Designing a nanobody against a Parcubacteria acylphosphatase

The target is an acylphosphatase from the Parcubacteria group, or possibly one domain of it, and the binder is a 123-residue nanobody. Every structure and binding effect described here is predicted by computation, not measured.

Target sequence: MKNIVRIRIRITGRVQGVGFRYFVRDAARKYYIKGLVKNNSDGSLEIDAESTRTNILSFIEEIKRGPAFSKVDQCETAVQEKTKGYSAFRVE

Starting nanobody: QVQLQESGGGLVQAGGSLRLSCAASERLSSFEAVGWFRQAPGREREFLAQIRISNGKPYYAESVKDRTTISRDNAKNTVYLEMNNLNADDTGIYFCAAKGPDPRNSRVSIEYWGQGTQVTVSS

Backbone model:
């Protein structure tokens, strides 16, 4: 059985208003990620992601590139001790 | 030098449609993506839509996706934005932008911006 991990990702930069949440949803489908993405009020992007470690690493690499008109300044990650058991990936 | 020229702006009645064109001075295939943005007075520039040139895949801002279409015509080196059911909140300057290689270093991508075209929605 493959182990599912949960990681929270916070992305800063020019990351709102550039289609980033939809870019993330498409990447999540590609790499079999469950969870959610939302805009934070401080201008950052928040992602809560569950999948195998291998899938999450590939997902993070794509997210760091972002959609064409974004600029990613920082991508902070935090592995969580417990999963939430997401069944889909949602854009909030 | 890459140049982008927007056209099709002007005064539009509420409930009407806009159809904007962005003509590029180079073939579209030289760009990774072309997009549309707008800026209302006193507000930050806002993403509306982009199209990836290699495969035609569009992305839309959620606030406009139900009434907006981005498309391209490679033969005319032109990208289009159509938006229906306009309201006063759609008033602003609409900008075309392209992401493509820096002519001084083709391994680096930079943004090219048009001058913008004014769209004004009246009741």
């Amino acid at each position: 059985m493959k182990n599912i991990v949960r990681i929270r990702i916070r992305i800063t930069g020019r990351v709102q208003g550039v289609g980033f949440r939809y870019f993330v949803r498409d990447a999540a489908r590609k790499y079999y990620i469950k969870g959610l993405v939302k805009n934070n009020s401080d201008g950052s992007l928040e992602i809560d992601a569950e999948s195998t470690r291998t899938n999450i690493l590939s997902f993070i690499e794509e997210i760091k590139r972002g959609p064409a008109f974004s600029k990613v300044d920082q991508c902070e990650t935090a592995v969580q001790e417990k999963t939430k058991g997401y069944s889909a990936f949602r854009v909030e | 030098q890459v140049q982008l020229q927007e056209s099709g702006g002007g005064l539009v009645q509420a409930g009407g449609s806009l159809r904007l064109s962005c003509a590029a001075s180079e073939r579209l295939s030289s760009f990774e993506a072309v997009g549309w943005f707008r800026q209302a007075p006193g507000r930050e520039r806002e993403f509306l839509a982009q199209i990836r040139i290699s495969n035609g895949k569009p992305y839309y801002a959620e606030s406009v996706k139900d009434r907006t279409t981005i498309s391209r015509d490679n033969a005319k080196n032109t990208v289009y934005l159509e938006m229906n059911n306009l309201n006063a909140d759609d008033t602003g300057i609409y900008f075309c932008a392209a992401k493509g290689p820096d002519p001084r270093n083709s391994r680096v991508s930079i943004e090219y911006w048009g001058q913008g075209t004014q769209v004004t929605v009246s009741s």

The target's site comprises helical residues R21, Y22, F23, R25 and D26, and loop residues G17, V18, G19, P67, A68 and F69. Numbering is sequential along each chain and follows no antibody scheme. All edits are in the binder. Each variant is made from and compared with the parent sequence, the best design so far.

1. Should V34I be considered a gain-of-binding variant? Prediction: No, binding is about neutral. Valine 34, in CDR1, only grazes target F69, and isoleucine does the same. The extra carbon adds no real contact, and the edit is not kept.

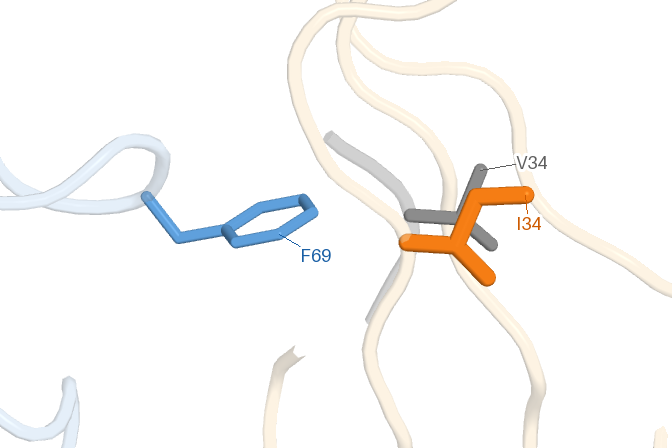
V34I beside target F69, with the old side chain gray, the new one orange and target residues blue. The close-ups each come from a single predicted structure, whose polar contacts are dashed; the description keeps to bonds found in a majority of the models.

2. Would S106T tighten or loosen the modelled grip on the target? Prediction: Neither, likely. This CDR3 position has no lasting target contact as serine or threonine. Elsewhere, binder Q50 settles against target F69 and binder K65 hydrogen-bonds to target Y22, without evident benefit. The parent sequence stays.

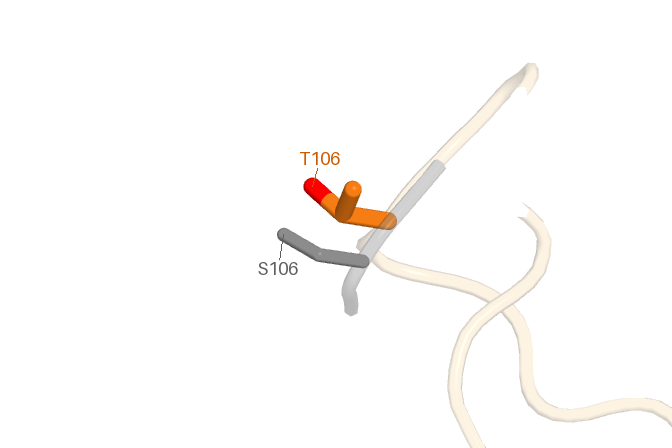
S106T, with no target residue close enough to draw.

3. Does V34Y/E111W gain or lose predicted affinity? Prediction: It loses a great deal, and cannot be placed reliably on the target. In the parent sequence, CDR3's E111 forms a salt bridge with target R14 and rests against target F69. Tryptophan cannot supply that charge, and tyrosine adds bulk at 34 in CDR1. Either edit could be responsible, and both are dropped.

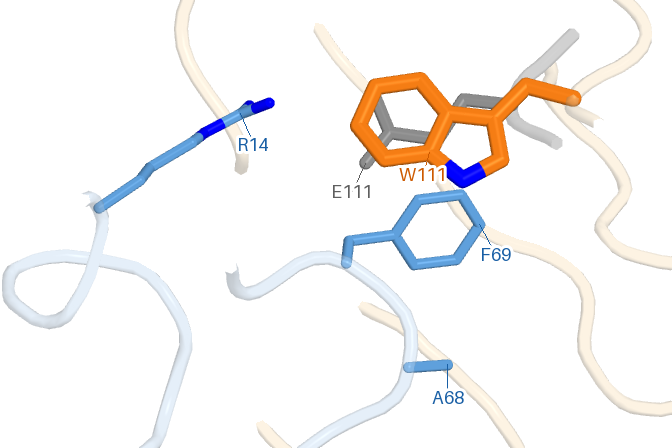
E111W with target R14, A68 and F69.

4. Judge E32T/G35N/Y59F: does modelled binding drop? Prediction: Yes, sharply, leaving no dependable pose. CDR1's E32 and G35 originally brush target A68 and F69, respectively, while CDR2's Y59 lies against target F23 and D26. Asparagine may crowd a space that glycine leaves open, and phenylalanine removes a hydroxyl near an acid. The effects cannot be separated, and none of the edits is kept.

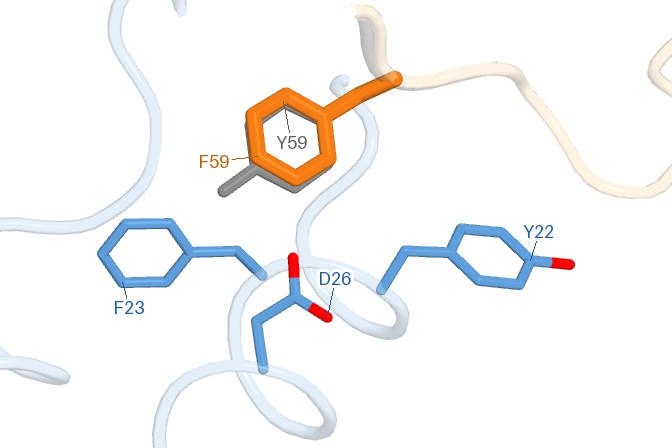
Y59F, overlaid on the parent's pose, with target Y22, F23 and D26.

5. Is A98P/K99Q/E111I expected to be a gain-of-binding variant? Prediction: No, it loses binding heavily, and its placement is uncertain. All three positions are in CDR3. In the parent sequence, A98 skims target F69, and K99 lies along target A68 and F69, hydrogen-bonding to the A68 backbone. The variant shortens that side chain, removes the charge that pairs E111 with target R14 and constrains the backbone with proline. Any of these might hurt, and all are discarded.

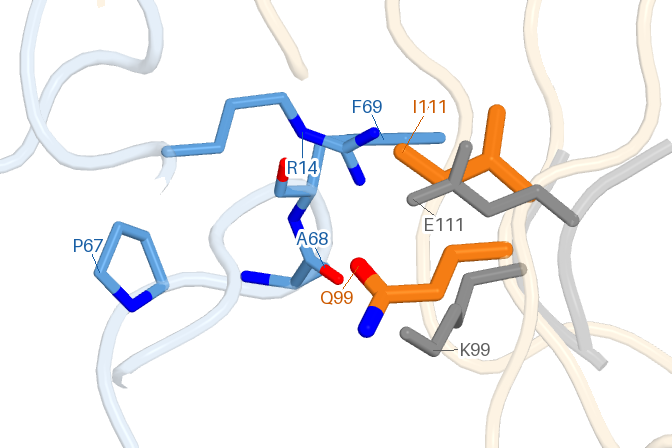
K99Q and E111I, overlaid on the parent's pose, with target R14, P67, A68 and F69.

6. Would I110L/E111D tighten or loosen the predicted grip? Prediction: Loosen it greatly, with no trustworthy pose. Binder I110, in CDR3, has no stable target contact to lose. Aspartate keeps the charge at 111 but is a carbon shorter, so it may fail to reach target R14 and F69. Leucine could also disturb the loop. The parent sequence stands.

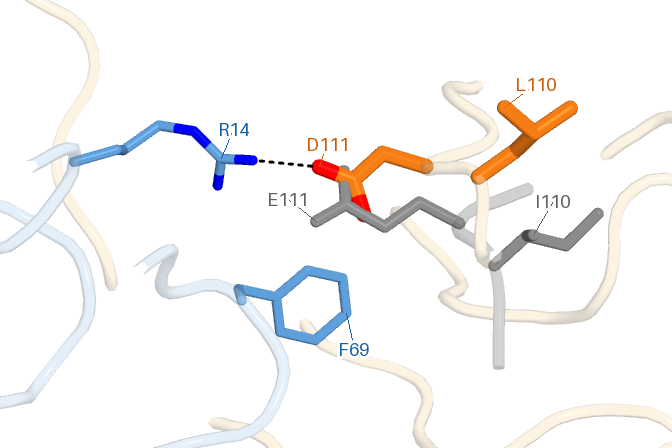
E111D and I110L with target R14 and F69.

7. Does A97I gain or lose modelled affinity? Prediction: It loses affinity. Both alanine and isoleucine at this CDR3 position press against target F69, and binder Q50 now does too. The contacts alone do not explain the loss, though a branched side chain may fit less comfortably beside the ring. Alanine stays.

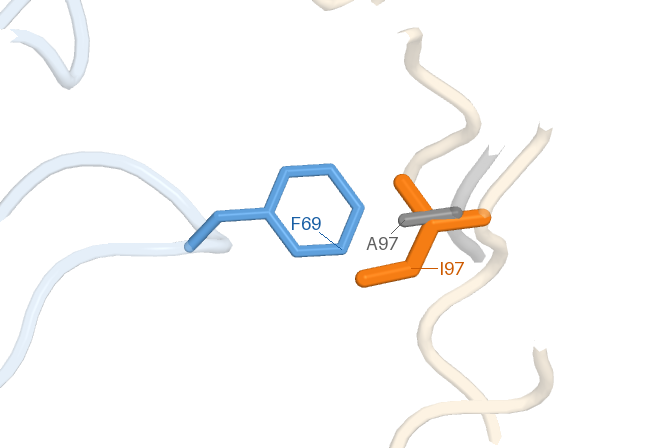
A97I beside target F69.

8. Judge G35P/Q50I: does predicted binding fall? Prediction: Yes, it falls steeply, and no convincing pose remains. In the parent sequence, CDR2's Q50 sits at the edge of contact with target V18, P67, A68 and F69. Isoleucine offers no side-chain hydrogen bonds there, while proline at 35 may distort the binder's strand near target F69. Neither edit is tested alone, and neither is kept.

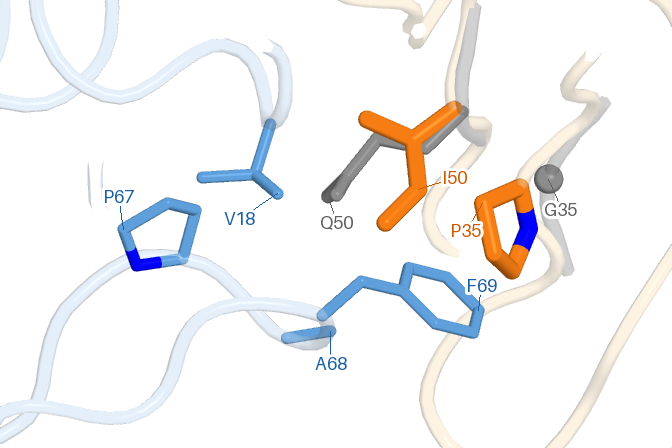
Q50I and G35P, overlaid on the parent's pose, with target V18, P67, A68 and F69.

9. Should G35K count as a gain-of-binding variant in the model? Prediction: No, it loses binding severely and has no reliable placement. This single edit isolates position 35. Glycine only just meets target F69, but its lack of a side chain probably leaves room for the ring. That would also fit the asparagine and proline variants. Glycine stays.

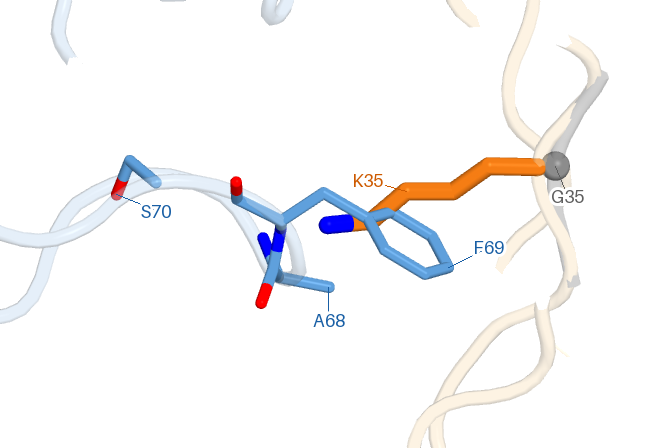
G35K, overlaid on the parent's pose, with target A68, F69 and S70.

10. Would E32Y/V34S/A98S tighten or loosen the computed grip? Prediction: Probably neither. Tyrosine 32 gives up a faint contact with target A68, and both serines graze target F69 as their predecessors do. Binder Q50 gains contact with target F69, while binder K99 loses its packing against target A68. These peripheral positions appear tolerant, but the edits are not carried forward.

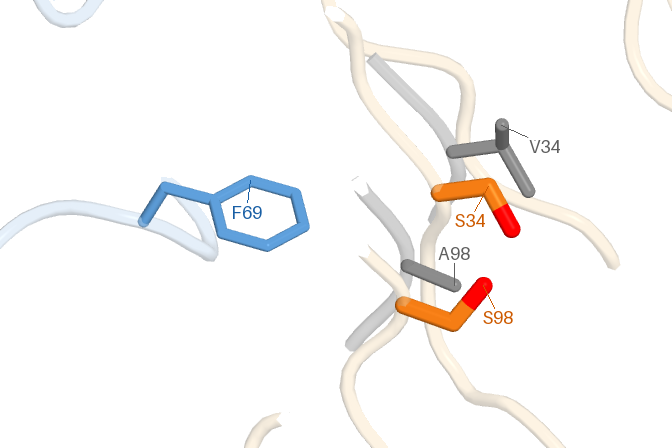
V34S and A98S near target F69.

11. Does A33G/G35S/Y59F gain or lose expected affinity? Prediction: It loses much of it, and the pose is uncertain. CDR1's A33 originally brushes target A68 and F69, and glycine there may loosen the loop. Binder 59 again loses its hydroxyl near target D26. Even serine may be too large at 35, although the accompanying edits prevent a firm conclusion. The parent sequence is unchanged.

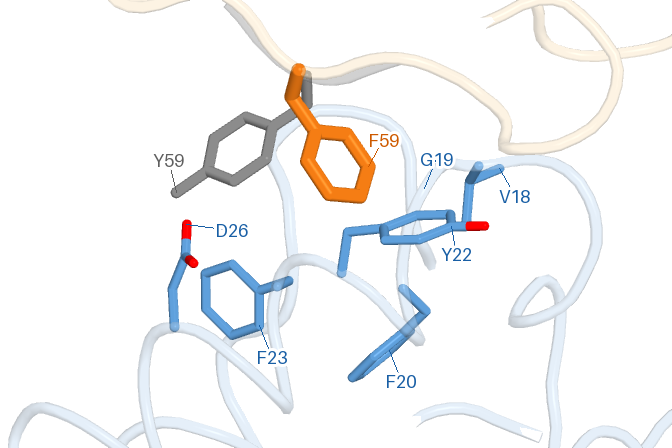
Y59F, overlaid on the parent's pose, with target residues including Y22, F23 and D26.

12. Judge V34I/Q50E/K57R: does modelled binding drop? Prediction: No, it climbs. Where Q50 makes only glancing contact, E50 nestles against target P67, A68 and F69 and hydrogen-bonds to the backbone of the last two. A carboxylate suits exposed backbone NH groups, making this the likeliest cause, though it is not isolated. In CDR2, R57 keeps lysine's salt bridge to target D26, and I34 still only grazes target F69. Binder E32 gains contact with target A68, while binder F47 loses its backbone hydrogen bond to target G17 and binder R52 nears the like-charged target R65. This variant becomes the parent sequence.

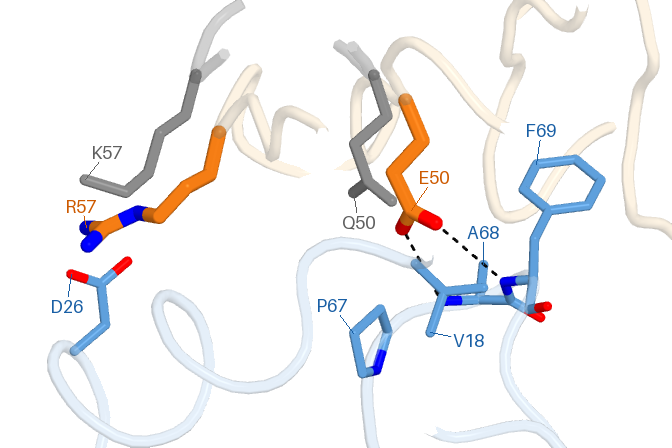
Q50E and K57R with target V18, D26, P67, A68 and F69.

13. Should Y59S be considered a predicted gain-of-binding variant? Prediction: No, it loses binding. Binder Y59 now lies against target Y22 and F23 and hydrogen-bonds to target D26, whereas serine scarcely reaches Y22 and D26. Binder E32 and E50 also lose packing against the target's P67–A68 stretch. A hydroxyl alone seems insufficient without the ring's surface and reach. Tyrosine stays.

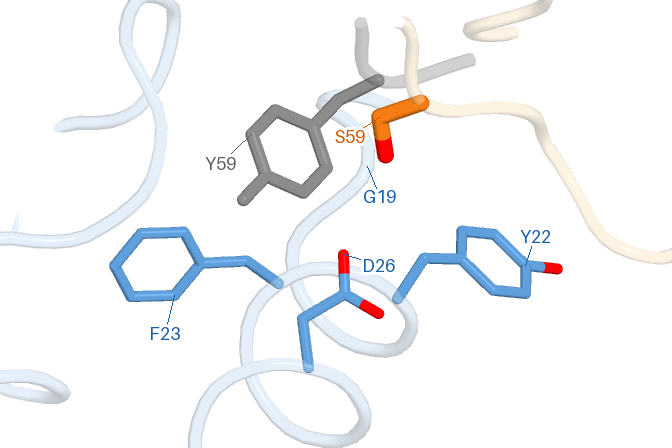
Y59S with target G19, Y22, F23 and D26.

14. Would E32Y/Y59S/E111F tighten or loosen the modelled grip? Prediction: Loosen it drastically, leaving no credible pose. The variant replaces E32, which rests on target A68, repeats the unfavorable Y59S and removes the charge facing target R14. The loss exceeds that of Y59S alone, so the other edits probably contribute. None is kept.

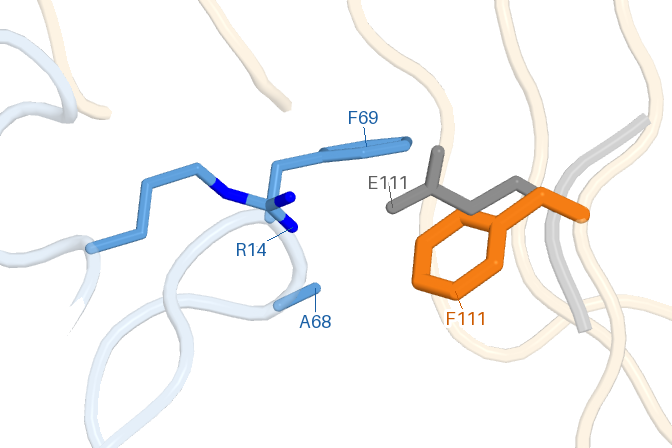
E111F, overlaid on the parent's pose, with target R14, A68 and F69.

15. Does P101L/I110T gain or lose predicted affinity? Prediction: It gains affinity. Neither CDR3 position has a persistent target contact before or after. Binder R57 gains packing against target D26, but binder E32 and E62 lose packing against target A68 and Y22, respectively, and binder K99 loses its hydrogen bond to the A68 backbone. These contacts do not explain the gain, which might reflect the loop's shape. Both edits enter the parent sequence.

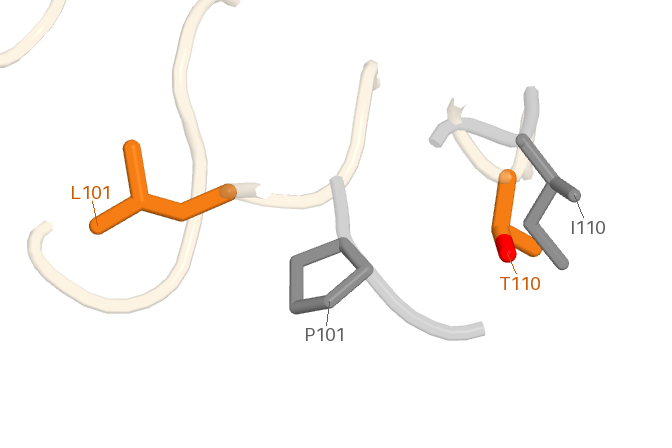
P101L and I110T, with the old binder overlaid on the new pose and no target residue close enough to draw.

16. Judge N55D: does computed binding drop? Prediction: No, it rises. Neither asparagine nor aspartate at this CDR2 position holds a target contact, and binder R57 loses its packing against target D26. The contacts offer no explanation, though added negative charge might suit a target rich in basic residues. The edit is kept.

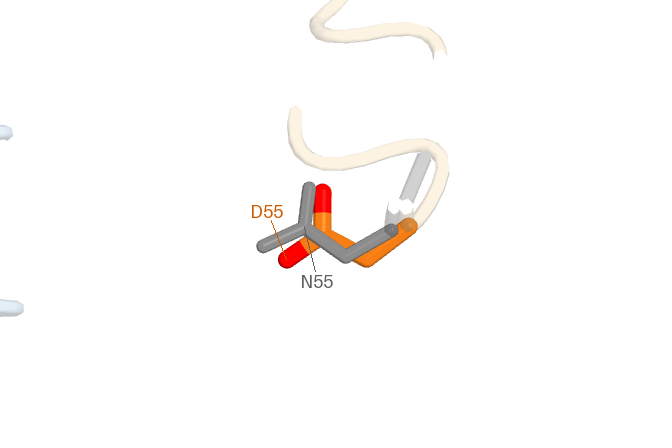
N55D, with no target residue close enough to draw.

The best design overall carries V34I/Q50E/N55D/K57R/P101L/I110T. It is predicted to bind far better than the start, with a confidently modelled interface.

Final nanobody: QVQLQESGGGLVQAGGSLRLSCAASERLSSFEAIGWFRQAPGREREFLAEIRISDGRPYYAESVKDRTTISRDNAKNTVYLEMNNLNADDTGIYFCAAKGLDPRNSRVSTEYWGQGTQVTVSS

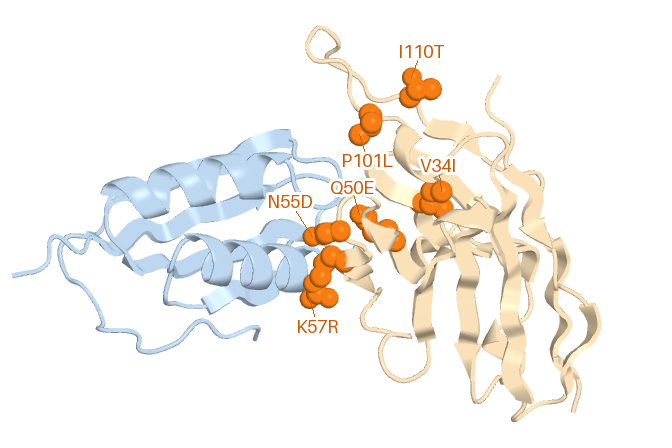
The final complex, with the target pale blue, the binder pale orange and side chains that differ from the start as orange spheres.

The predictions favor a binder that surrounds target F69, using framework F37 and F47 and CDR3's A97 and K99, with glycine at 35 apparently leaving room. They favor glutamate at binder 50 to hydrogen-bond to the backbone of target A68 and F69. Along the target helix, they favor tyrosine at binder 59 against Y22, F23 and D26, and a positive side chain at 57 to pair with D26, despite nearby target R25. Framework E62 adds a salt bridge to target R21 and a hydrogen bond to target Y22, which binder K65 also touches. Away from direct contact, they favor D55 and the L101/T110 pair, for unclear reasons.

The predictions argue against replacing binder G35, enlarging A97 to isoleucine or shrinking Y59 to serine. Keeping binder E111 is also prudent, since every variant replacing it fares far worse. That evidence is weaker, because it is never edited alone and its salt bridge to target R14 is not among the final design's contacts.